Mutating a nanobody against the sigma factor SigK

The target is the RNA polymerase sigma factor SigK from Gemmatimonadota.

Target sequence: MPAPHDALSPLQVARAQTGDRAALDRLLQALQAPLYAHVRGLLDGDAHAAEDVLQDVLLTICRRLPALREPQLARAWAYRIATREAVRRARRDRRFTTDADEDALDAVAAPAHEPAFEPELVAALPGALAGLPRASGTVLRLHYLDGLTYGEIAEALEIPLGTVKSRLAYGLATLRTRLGPLAR

Starting nanobody: QVQLVESGGGLVQAGGSLRLSCAASGRTSIIGAMGWFRQAPGKEREFVAAIIWSDGSTYYADSVKGRFTISRDNAKNTVYLQMNSLKPEDTAVYYCAARVSLISLSNPKRYLYWGQGTQVTVSS

The nanobody sits against target helices, mainly through its CDR3 loop. CDR1 reaches target R21 and C62, while CDR2 meets target D25 and Q29. Numbering is sequential along each chain and follows no antibody convention. All structures and binding outcomes here come from a model, not from measurement.

Every mutation is in the nanobody, and each variant is made from the best design so far and compared with it.

1. Problem: In CDR3, I103 lies against target Y36 and E51, and N107 grazes E51. What do I103T and N107D do together? Solution: They are predicted to impair binding greatly, leaving no reliable pose. Threonine offers less nonpolar surface and aspartate may repel E51, so either could be responsible.

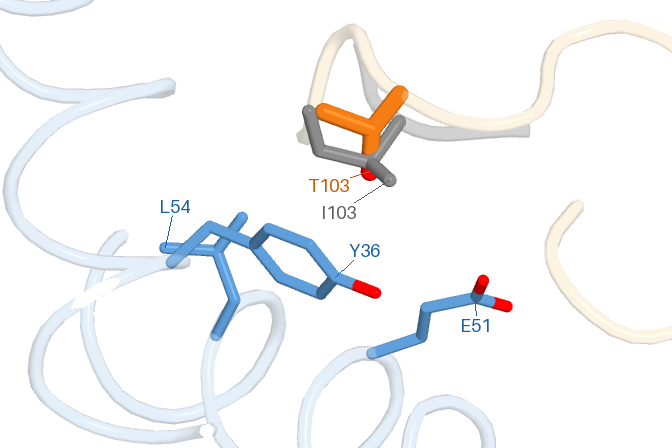
I103T laid onto the earlier design's pose near target Y36, E51 and L54, with the old side chain gray, the new one orange and target residues blue. Only one of the repeated predictions is pictured each time, with dashes for its possible hydrogen bonds; the text goes by what most predictions agree on, which may be fewer bonds.

2. Problem: W53 in CDR2 brushes target R21 and D25, and S101 in CDR3 rests on target L54. How does W53L with S101F fare? Solution: The variant is far less likely to bind, by the model, and its placement is uncertain. Phenylalanine may crowd the serine's space, though W53L could also contribute.

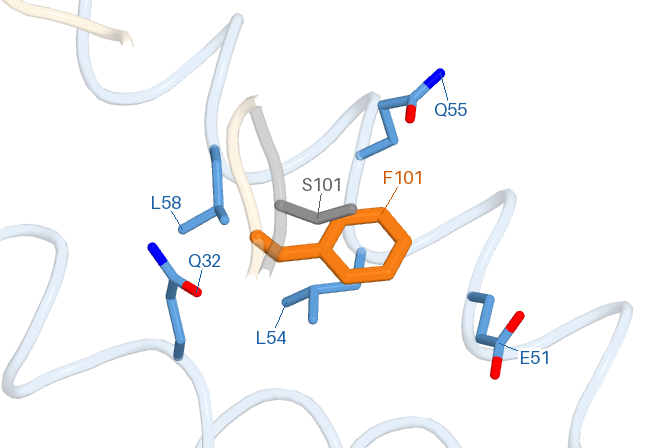
S101F among target Q32, E51, L54, Q55 and L58.

3. Problem: V100 in CDR3 packs against target L58 and L59. What follows from V100I? Solution: Predicted binding is essentially unchanged, and the mutation is not kept. Isoleucine touches the same leucines, suggesting that either branched, nonpolar side chain suits this patch.

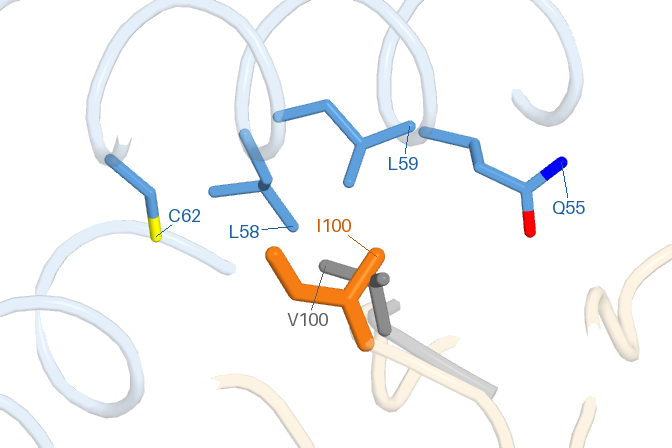
V100I beside target Q55, L58, L59 and C62.

4. Problem: What if I103, against target Y36 and E51, is mutated alone, as I103H? Solution: The model makes binding much less likely and cannot place the nanobody confidently. A polar imidazole ring is probably a poor substitute for hydrocarbon here.

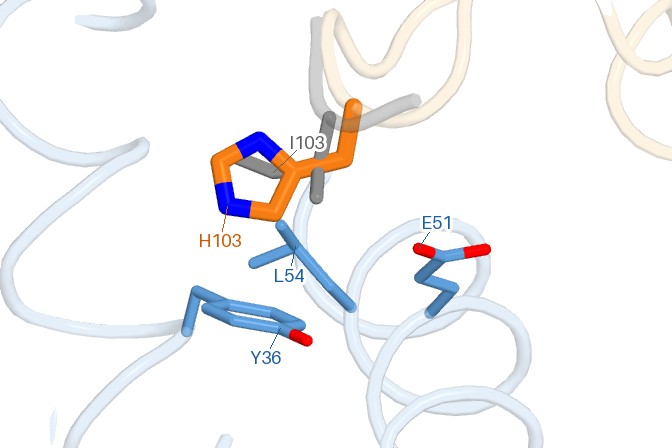
I103H near target Y36, E51 and L54.

5. Problem: L102 in CDR3 packs against target Q29 and Q32, and its backbone hydrogen-bonds to Q32. What happens when L102K joins I103V, next to target Y36 and E51? Solution: Predicted binding suffers badly, with no dependable pose. Lysine puts a charge into a packed spot and valine shortens the neighboring side chain; their effects cannot be separated.

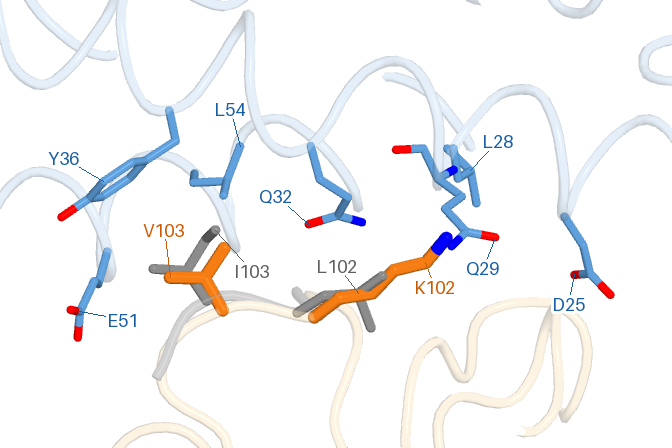
L102K and I103V laid onto the earlier design's pose near target Q29, Q32, Y36 and E51.

6. Problem: L102 covers target Q29 and Q32, while L112, also in CDR3, leans on target Q55. How do L102S and L112M affect binding? Solution: A large impairment is predicted, and the pose is unresolved. Serine probably gives up leucine's packing, but flexible methionine may also fit less well.

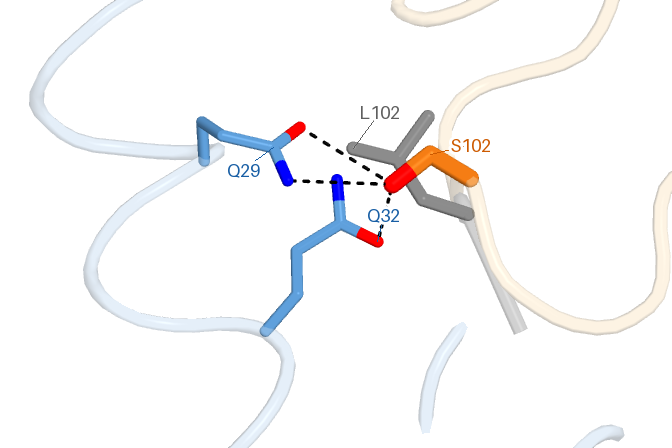
L102S beside target Q29 and Q32.

7. Problem: S54 in CDR2 touches target D25 and hydrogen-bonds to Q29, and S104 in CDR3 hydrogen-bonds to target E51. What comes of S54D with S104Y? Solution: By the model, binding becomes far less likely, with no convincing arrangement. Aspartate could repel D25, and tyrosine may be too long to reproduce serine's bond.

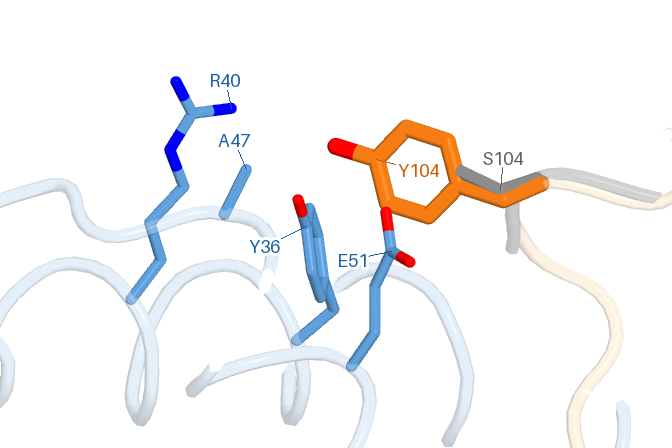
S104Y laid onto the earlier design's pose near target Y36, R40, A47 and E51.

8. Problem: Target Q29 has a hydrogen bond with D55 in CDR2 and, along with Q32, packs against L102. What do D55R and L102Y do? Solution: The pair is predicted to impair binding severely, and the model settles on no clear pose. Charge reversal with a longer side chain, or a bulky ring, could disturb the fit around Q29.

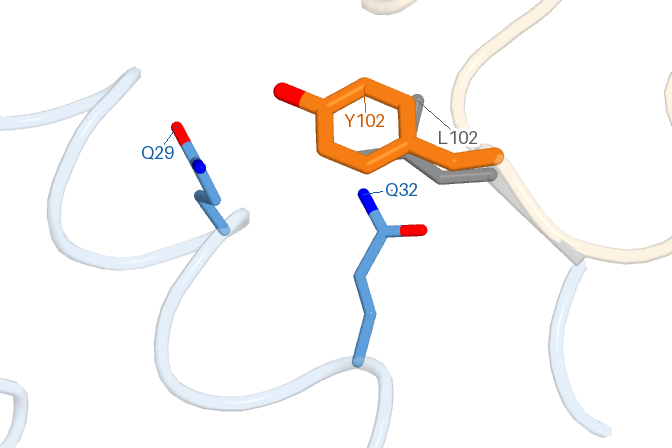
L102Y beside target Q29 and Q32.

9. Problem: S101 meets target L54, and L102 meets target Q29 and Q32. How does S101M combine with L102S? Solution: This variant is much less likely to bind, by the model, and lacks a trustworthy pose. Both L102S variants fare badly, which casts suspicion on losing leucine, although each carries a second mutation.

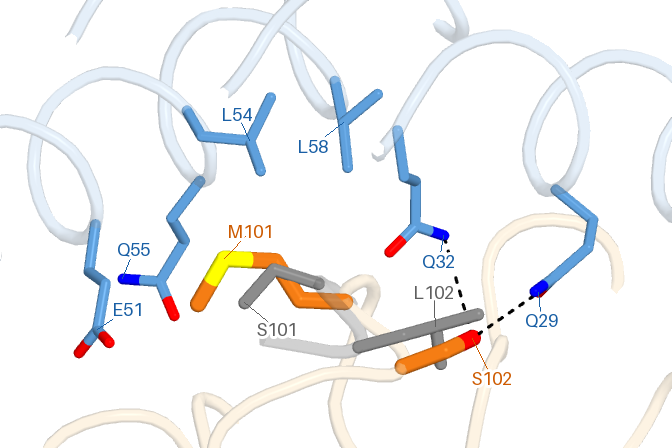
S101M and L102S near target Q29, Q32, L54 and L58.

10. Problem: R27 in CDR1 grazes target R63. R110 in CDR3 hydrogen-bonds to the side chain and backbone of target H48, packs on E51, and forms salt bridges with E51 and D52. What is the effect of R27D with R110H? Solution: Modelled binding is greatly impaired, and the nanobody's position is uncertain. Histidine, shorter and mostly neutral, probably cannot sustain that network, though R27D is not tested separately.

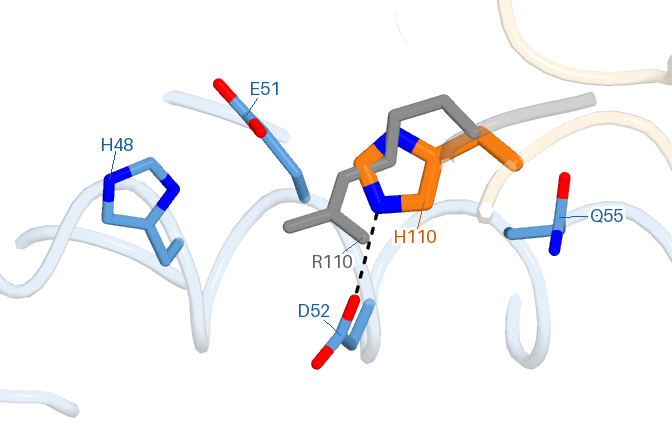
R110H near target H48, E51, D52 and Q55.

11. Problem: L112 rests against target Q55. What does L112W alone do? Solution: It makes binding far less likely in the model, which finds no reliable pose. The rigid indole is plausibly too large for this space.

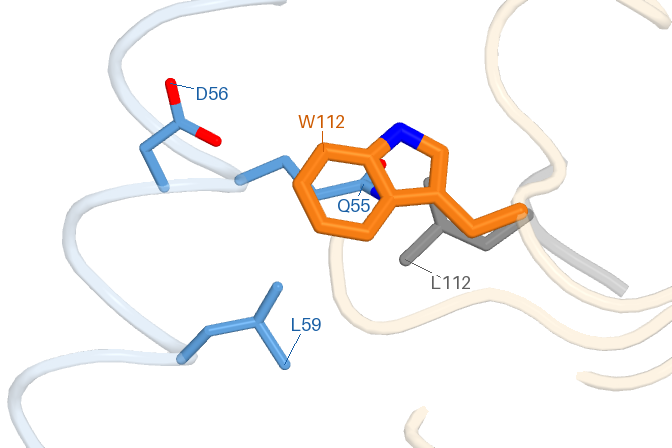
L112W near target Q55, D56 and L59.

12. Problem: W53 makes only glancing contact with target R21 and D25. What about W53R? Solution: It is predicted to improve binding and gives the new best design so far. R53 packs against D25 and forms a salt bridge with it, which apparently outweighs the nearby positive charge of target R21.

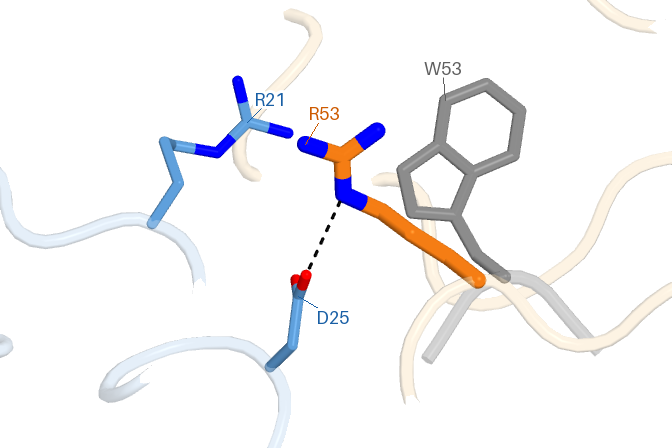
W53R beside target R21 and D25.

13. Problem: In the design carrying R53, R110 hydrogen-bonds to target H48, packs on E51 and pairs with the charges of E51 and D52. How does R110K compare? Solution: The variant is less likely to bind, by the model, and is dropped. Lysine keeps the E51 packing and D52 salt bridge but loses the H48 bond and E51 salt bridge. Its single amino group probably cannot serve as many partners as arginine's broad guanidinium.

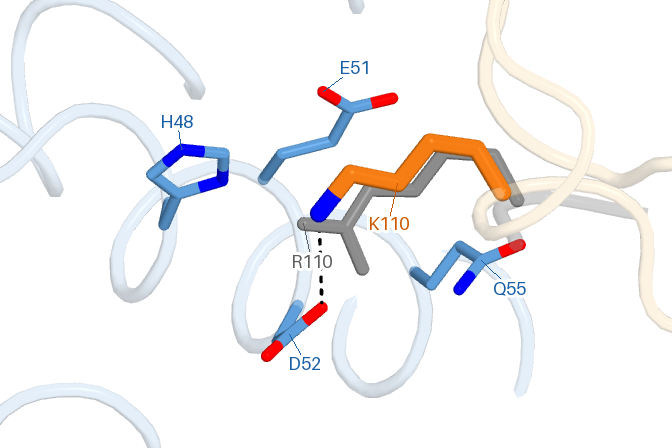
R110K near target H48, E51, D52 and Q55.

14. Problem: L102 lies on target Q29 and Q32, and I103 on target Y36 and E51. What results from L102Q with I103W? Solution: Binding is predicted to be far worse, without a credible pose. Glutamine may be too polar, or tryptophan too large.

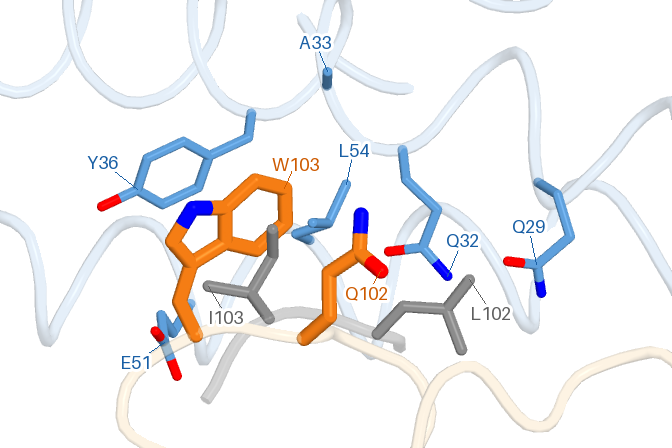
L102Q and I103W near target Q29, Q32, A33, Y36 and L54.

15. Problem: I30 in CDR1 now contacts target L59 and C62, while I103 contacts target Y36 and E51. How do I30T and I103F fare? Solution: The model makes binding more likely, and both join the best design so far. T30 retains only L59, while F103 trades E51 for target Q32, A33 and L54 and keeps Y36. New backbone hydrogen bonds link nanobody I31 to target R21 and nanobody V100 to target Q32, and V100 also packs on target Q55. A nonpolar ring plausibly fills the site around 103 better, but neither mutation can take sole credit.

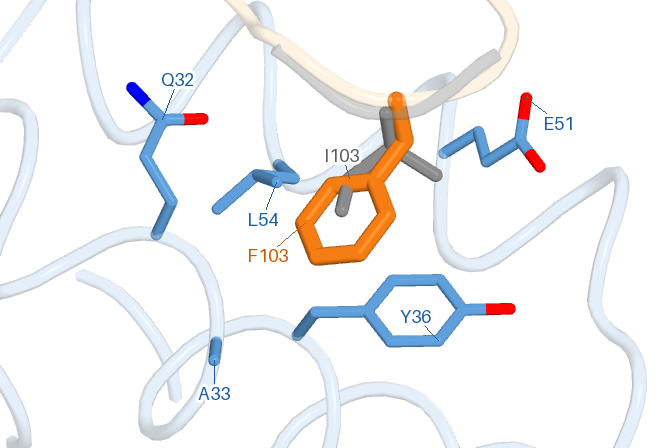
I103F among target Q32, A33, Y36, E51 and L54.

16. Problem: With T30 and F103 present, R110 bonds to the side chain and backbone of target H48 and engages E51 and D52. What does R110K do here? Solution: It is predicted to impair binding, so arginine stays. Lysine keeps both salt bridges and the E51 packing but loses its H48 bonds. Nanobody T30 gains target C62, while V100 loses target Q32 and Q55. Both lysine variants lack the H48 bonding, suggesting that charge alone is insufficient.

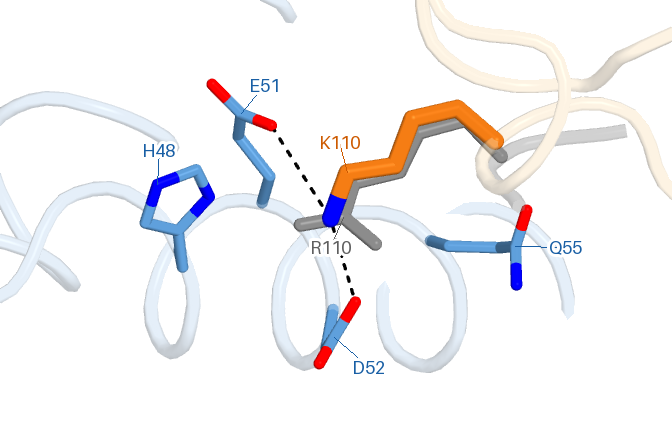
R110K with target H48, E51, D52 and Q55.

17. Problem: S29 in CDR1 skims target R21, L24, L28 and C62. V100 packs against target Q55, L58 and L59, with a backbone bond to Q32. What do S29D and V100I do? Solution: Together they are predicted to improve binding, and both are kept. Their contacts are unchanged and do not explain the gain. D29 may attract R21, but V100I made no difference only in an earlier design, so it could contribute here.

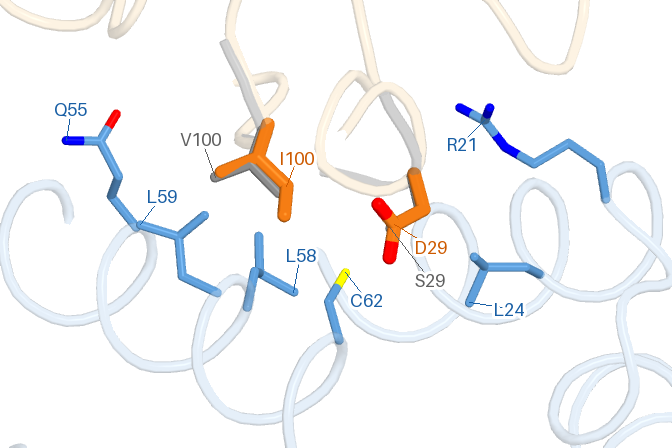
S29D and V100I near target R21, L24, Q55, L58, L59 and C62.

The best design overall carries S29D, I30T, W53R, V100I and I103F. By the model, it is far more likely to bind than the starting design, and its interface is confidently predicted.

Final nanobody: QVQLVESGGGLVQAGGSLRLSCAASGRTDTIGAMGWFRQAPGKEREFVAAIIRSDGSTYYADSVKGRFTISRDNAKNTVYLQMNSLKPEDTAVYYCAARISLFSLSNPKRYLYWGQGTQVTVSS

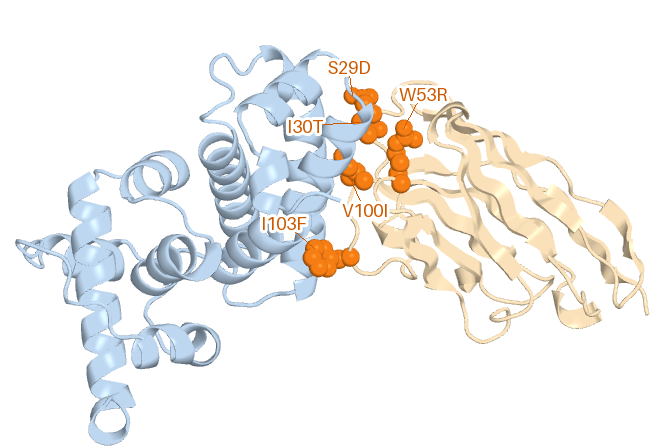
The final complex, with the target pale blue, the nanobody pale orange and the side chains that differ from the start as orange spheres.

Against this target, the predictions favor a nonpolar CDR3 core: valine or isoleucine at 100 against target L58 and L59, leucine at 102 against target Q29 and Q32, and leucine at 112 against target Q55. At 103 they favor phenylalanine, tested alongside T30, among target Q32, A33, Y36 and L54.

Around that core, they favor arginine at 53 for target D25 and at 110 for target H48, E51 and D52. The best design also keeps short polar side chains for hydrogen bonds: S54 and D55 to target Q29, and S104 to target E51.

The clearest things to avoid, by the model, are histidine at 103, tryptophan at 112 and lysine at 110, each tested alone. Replacing L102 or enlarging S101 also looks unfavorable, though that evidence comes only from paired mutations.